# Designing a minibinder against PurS

The target was PurS from Actinomycetota, a subunit of the purine biosynthesis enzyme phosphoribosylformylglycinamidine synthase.

Target sequence: MTFDFRVSIERKPGLSDPEGTTTRKALTDLGFDGVHSVAFGRIIAISVEAADEASARDEVAAMCDKLLANPVMETYTIEPAT

Starting binder, 67 residues: SRRIYEYEARLDLKDGRRRRYTFAVIYDDDGNVRVRPLGKYDDPEARALFAAVAEIYREMAEARARQ

Predicted complex (target, then binder):
Amino acid sequence: MTFDFRVSIERKPGLSDPEGTTTRKALTDLGFDGVHSVAFGRIIAISVEAADEASARDEVAAMCDKLLANPVMETYTIEPAT
Amino acid sequence: SRRIYEYEARLDLKDGRRRRYTFAVIYDDDGNVRVRPLGKYDDPEARALFAAVAEIYREMAEARARQ
């Protein structure tokens, strides 16, 4: 069976995020002074063939651990795409 | 050929509220960048965020091309 996932990957809390810093500054310059921080994450759509959803999720987690996410700098969340 | 990437921005507001915005960044063959929200966002922060995002990702694409 094919299982579709949406993987969100973002930097760990407390680490520098240049795009987030630039965006927060831009929002402040536009008058949105109530924004404390901005963080960006990337989203990767992955389809996996597996026997069941739990097995598919485990395979996607392994992909994140080994390749898709930087384990020093990033965290990830795996959600069903539908 | 168009390339479409999905991103999520998390805004932490000073009053303790958190807002999440999911959007697509669309690159066309001419190097143009468009941002498409992937949800219903009607707050003023959303409009400002998506304008800033379009500029940030355009600058990143131009910087990469210069290398």

The site on PurS comprised an exposed strand edge (His36 to Ile43), a neighboring strand bearing Arg6, Ser8 and Glu10, a helix face (Glu19 to Leu30), and the loop around Phe32. The binder's first strand paired with that edge, while its helix lay against the target's helix and loop.

Every structure and outcome here was computed, and none was measured in a lab. Each design was built from, and compared with, the best one so far, called the incumbent.

## 1. E8I and D30R

Binder Glu8 had formed a salt bridge with target Arg6 and touched Ile43, while binder Asp30 had no lasting contact. The swaps left a much stronger predicted binder, which became the incumbent.

Ile8 kept the backbone hydrogen bond to target Gly41 and spread across Ser8, Glu10, Gly41 and Ile43. Binder Glu6 took over the Arg6 bridge. Since Arg30 made no steady contact, nonpolar coverage by Ile8 was the likelier cause, though it was not isolated.

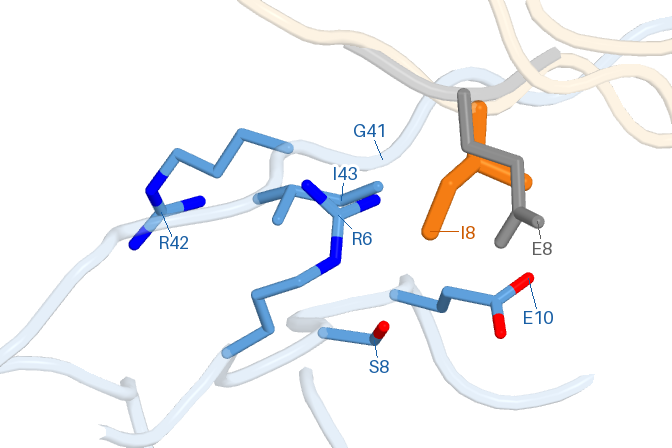
E8I, with the old side chain gray, the new one orange, and target residues including Arg6, Ser8, Glu10 and Ile43 blue. Dashes in these pictures mark polar contacts in a single prediction; only those that persist from model to model count as bonds in the text.

## 2. R10M, L13Y and R20H

Binder Arg10 and Arg20 both formed salt bridges with target Glu10, and binder Leu13 touched target Val35. Introduced together, these swaps were a setback for predicted binding.

Tyr13 added contact with target Gly34, but both bridges vanished, and binder Ile8 lost target Ser8 and Glu10. Leaving that acid without a positive partner probably contributed.

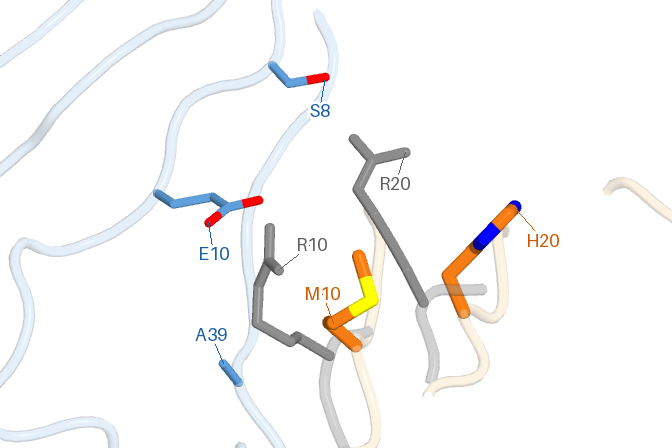
R10M and R20H beside target Ser8, Glu10 and Ala39.

## 3. Y7F, L49K and V53K

Binder Tyr7 rested against target Arg42, Leu49 grazed target Thr23 and Leu27, and Val53 met target Phe40. The predicted affinity of this design trailed the incumbent's by far.

No reliable complex emerged. Lysines facing a largely nonpolar patch were plausible culprits, but losing the tyrosine hydroxyl could not be excluded.

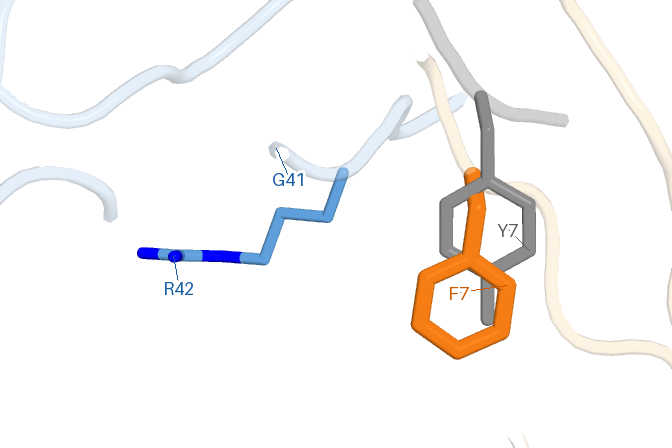
Y7F near target Gly41 and Arg42.

## 4. Y7R

This swap alone replaced the binder ring lying against target Arg42. Predicted affinity went down sharply.

The binder could not be placed with confidence. An aromatic ring can stack against arginine, whereas a second arginine probably brought repulsion.

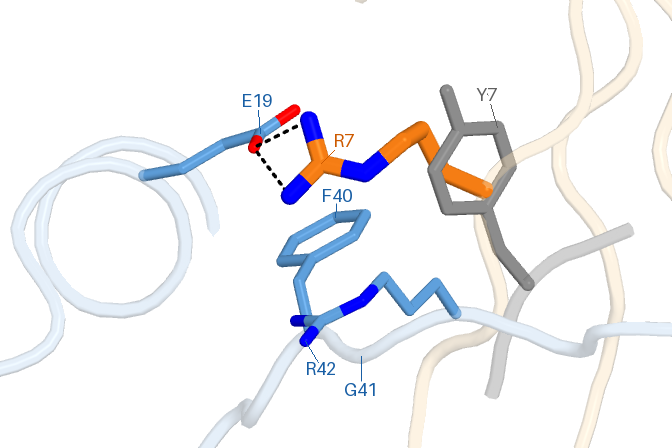
Y7R near target Glu19, Phe40 and Arg42.

## 5. R20H, A48T and I56G

Binder Arg20 bridged to target Glu10, Ala48 touched target Phe32, and Ile56 met target Thr22 and Thr23. Predicted binding with these swaps roughly held, and the incumbent stayed.

Thr48 still touched Phe32, but His20 and Gly56 had no steady partners. New contacts from binder Leu49 and Val53 to target Leu27 may have compensated. The Arg20 bridge was apparently dispensable here.

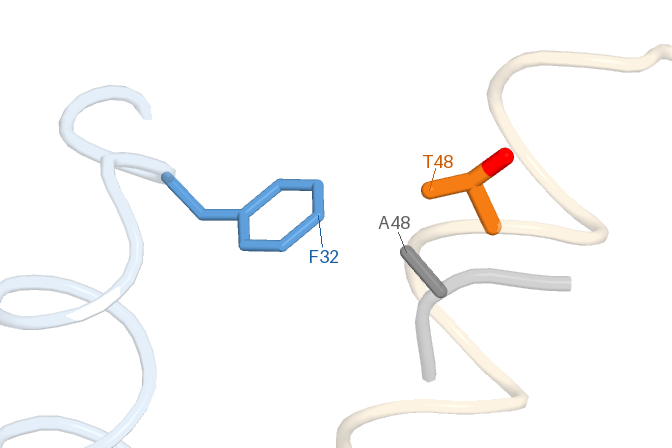
A48T beside target Phe32, with the old binder superimposed on the new pose.

## 6. K14R

Binder Lys14 hydrogen-bonded to the backbone of target Asp33 and Gly34 and touched Val35 and His36. The swap left a binder predicted to be about equally good, and was not kept.

Arg14 preserved both hydrogen bonds, which probably explained the tolerance, although it lost Val35 and approached the like charge of target Arg24.

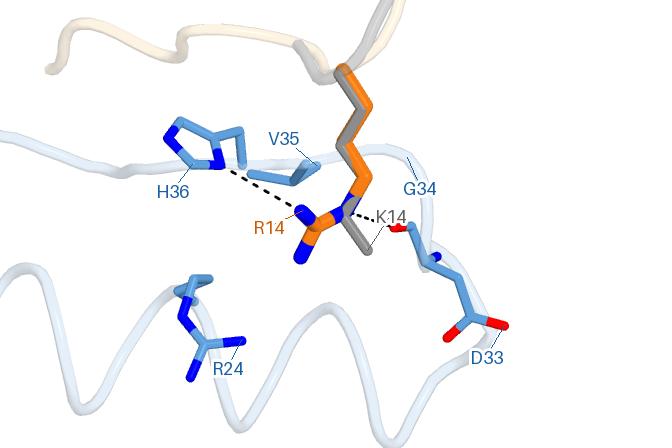
K14R among target Arg24, Asp33, Gly34 and His36.

## 7. R10K and D12G

Binder Arg10 paired with target Glu10, and binder Asp12 hydrogen-bonded to target His36 and Ser37. In this binder, the swaps were a predicted setback.

Lys10 retained the salt bridge and Gly12 the backbone bonds. Glycine may have loosened the strand, besides removing a side chain able to bond with Ser37, but neither swap was tested alone.

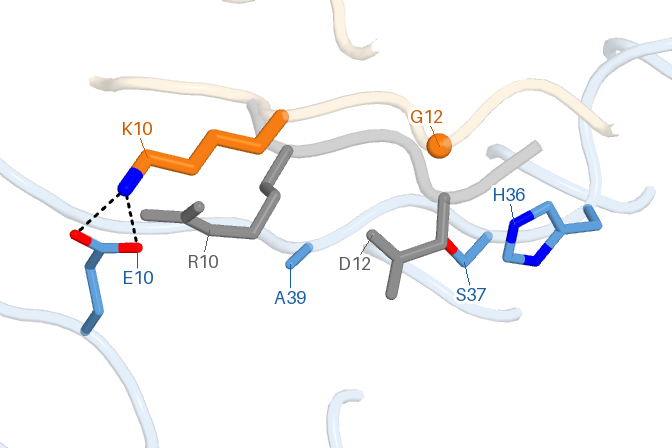
R10K and D12G opposite target Glu10, His36, Ser37 and Ala39.

## 8. A9V and R20M

Binder Ala9 sat against target Phe40, and binder Arg20 bridged to target Glu10. The affinity predicted for these swaps fell short of the incumbent's.

Val9 still touched Phe40, while Met20 lost the bridge. Because design 5 had tolerated that loss, crowding by valine was a reasonable, unproven suspect.

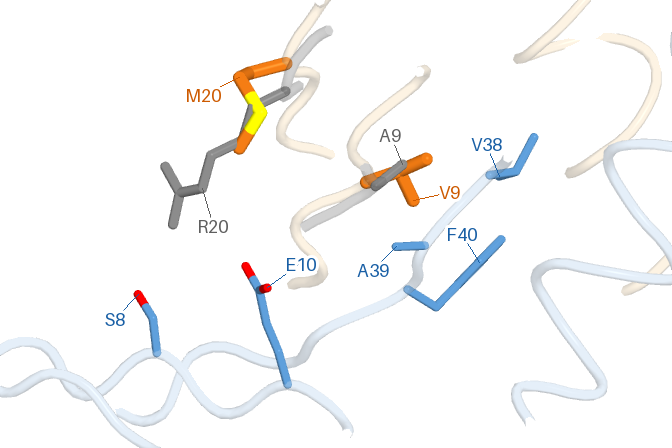
A9V and R20M near target Glu10, Val38 and Phe40.

## 9. E45L, R47K and L49F

Binder Glu45 only brushed target Phe32, Leu49 lightly touched target Thr23 and Leu27, and Arg47 had no steady partner. Predicted affinity stayed about the same, so the incumbent remained.

Leu45 settled against target Leu27 and Phe32, and Phe49 against Thr23, Leu27 and Phe40. Lys47 stayed unengaged, and binder Ile8 lost target Ser8. The contacts did not clearly explain why fuller packing brought no gain.

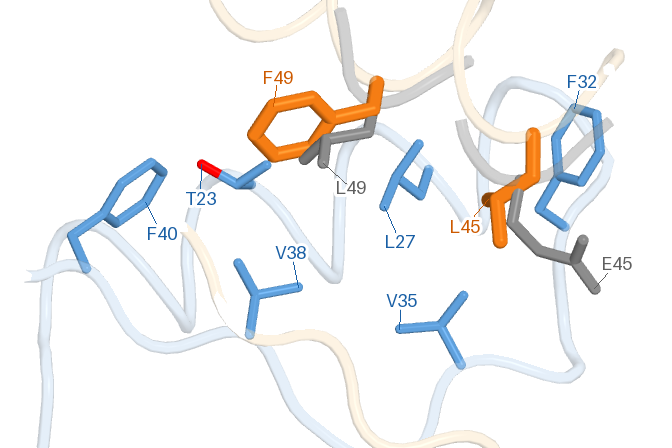
L49F and E45L against target Thr23, Leu27, Phe32 and Phe40.

## 10. A9Y

Binder Ala9 presented just a methyl group to target Phe40. Predicted binding with tyrosine worsened greatly.

No dependable binding arrangement was found. Together with design 8, this suggested that little room was available between the paired strands and Phe40.

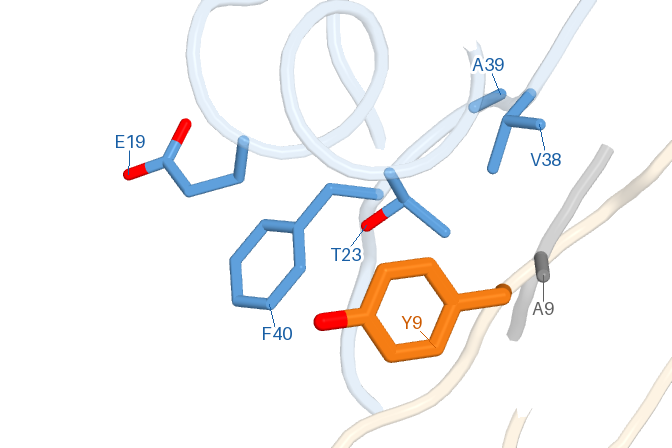
A9Y near target Thr23, Val38 and Phe40.

## 11. R20D

Binder Arg20 offered a positive charge to target Glu10. Reversing it left a weaker predicted binder.

Asp20 found no lasting partner, and binder Ile8 lost target Ser8 and Glu10. Since histidine had been tolerated in design 5, repulsion from Glu10 may have mattered beyond the missing bridge.

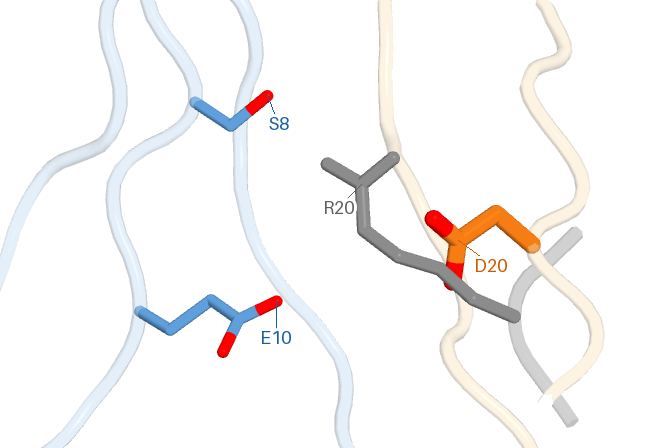
R20D near target Ser8 and Glu10.

## 12. E6Q and I8D

Binder Glu6 bridged to target Arg6, and binder Ile8 covered target Ser8, Glu10, Gly41 and Ile43. Introduced together, the swaps were a large setback for predicted binding.

Backbone pairing survived, but Gln6 lost the bridge, and Asp8 retained side-chain packing only with Ile43. The lost charge pair and an acid near target Glu10 probably both hurt.

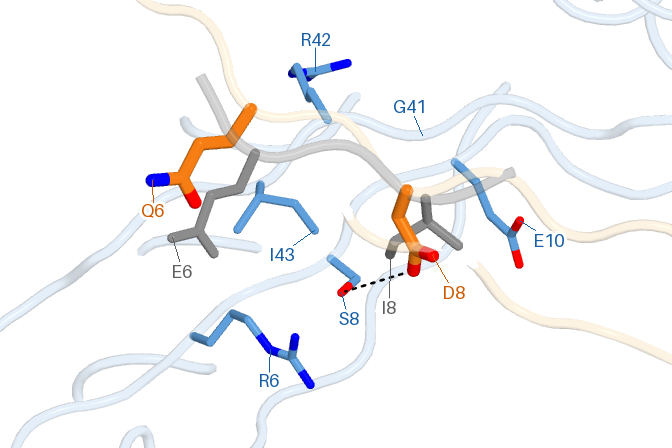
I8D and E6Q near target Arg6, Ser8, Glu10 and Ile43.

## 13. I8L

Binder Ile8 lay across target Ser8, Glu10, Gly41 and Ile43. The predicted affinity conferred by its isomer trailed the incumbent's.

Leu8 touched the same residues, so contacts did not explain the drop. Leucine's different shape, or its lower preference for strands, might have been responsible.

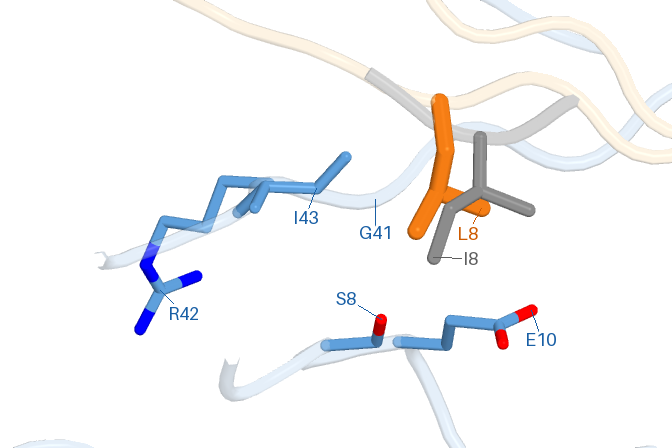
I8L over target Ser8, Glu10, Gly41 and Ile43.

## 14. I56L

Binder Ile56, in the helix, leaned on target Thr22 and Thr23. Predicted affinity went up, and this design became the incumbent.

Leu56 contacted target Glu19 instead. Leucine suits helices better than isoleucine and may have fitted better here, although the earlier tolerance of glycine suggested this position was no essential anchor.

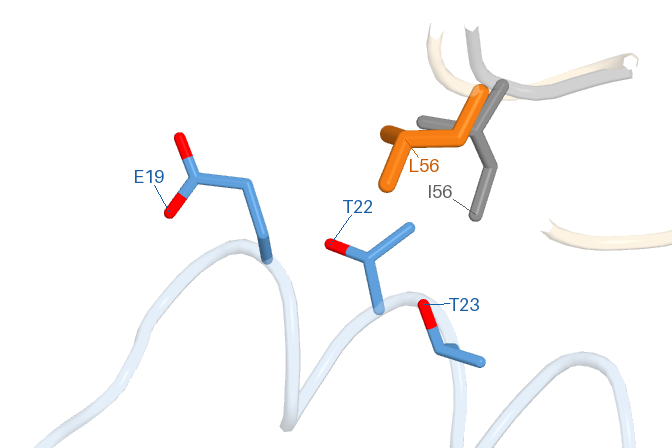
I56L beside target Glu19, Thr22 and Thr23.

## 15. I8F

Binder Ile8 still spanned target Ser8, Glu10, Gly41 and Ile43. Predicted binding with phenylalanine improved, giving a new incumbent.

Phe8 kept those contacts and also reached target Arg42. Binder Arg20 gained a hydrogen bond to target Ser8, and binder Leu56 reached target Thr22. A broad ring probably covered this sheet surface more fully than either aliphatic side chain.

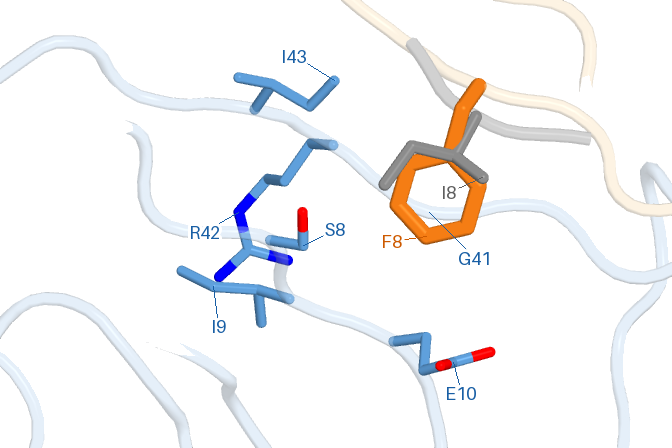
I8F over target Ser8, Glu10, Gly41, Arg42 and Ile43.

## 16. E45L, L49F and R64A

Binder Glu45 now touched target Phe32, Leu49 touched target Leu27, and Arg64 had no steady partner. The swaps left a stronger predicted binder and were kept.

Leu45 met target Leu27 and Phe32, Phe49 met Thr23, Leu27 and Phe40, and Ala64 remained unengaged. Better hydrophobic burial was plausible, but the same pair had been neutral in design 9. The difference could have come from binder Phe8 and Leu56, or from R64A accompanying the pair instead of R47K.

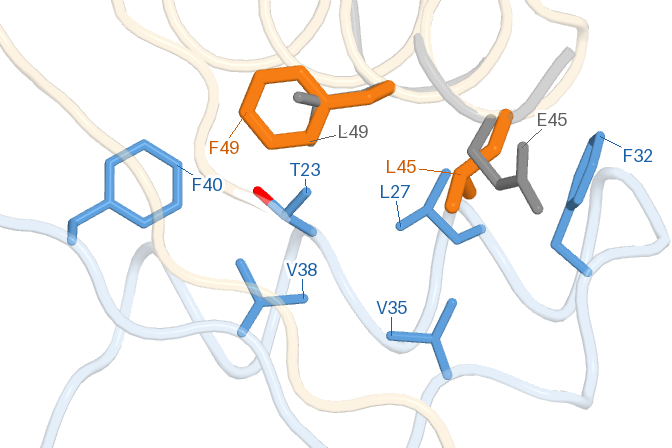
L49F and E45L beside target Thr23, Leu27, Phe32 and Phe40.

## The final design and what PurS wants

Design 16 was the best overall, carrying E8F, D30R, E45L, L49F, I56L and R64A. Its interface was modelled confidently, and its predicted binding far exceeded the starting binder's.

Final sequence: SRRIYEYFARLDLKDGRRRRYTFAVIYDDRGNVRVRPLGKYDDPLARAFFAAVAELYREMAEAAARQ

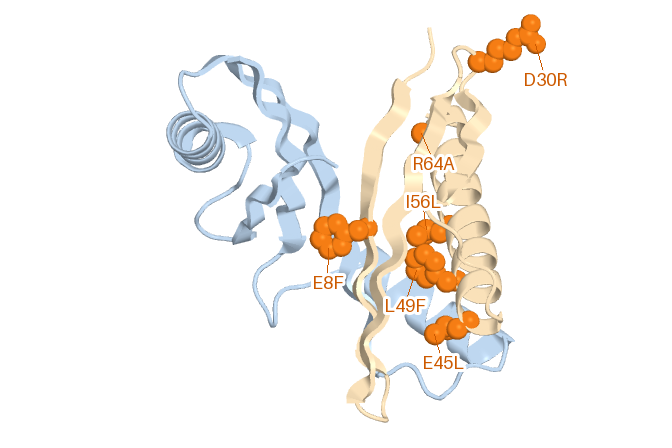
The final complex, with the target pale blue, the binder pale orange, and side chains differing from the start as orange spheres.

The predictions favor a binder strand hydrogen-bonded along target Gly34 to Ile43. On that strand, they favor a broad nonpolar residue at position 8, best phenylalanine, with tyrosine at 7 against target Arg42 and a small alanine at 9 against target Phe40. Binder Glu6 and Arg10 complement target Arg6 and Glu10, and Asp12 bonds to target Ser37, though none was tested alone. Binder position 14 accepts lysine or arginine.

On the binder helix, they favor leucine at 56 and, with less certainty, Leu45 and Phe49 against the target patch formed by Leu27, Phe32 and Phe40.

They disfavor arginine at binder position 7, bulk at 9, leucine at 8 and aspartate at 20. Combined swaps also argue against an acid at 8, glycine at 12, lysines at 49 and 53, and leaving target Glu10 without a positive partner.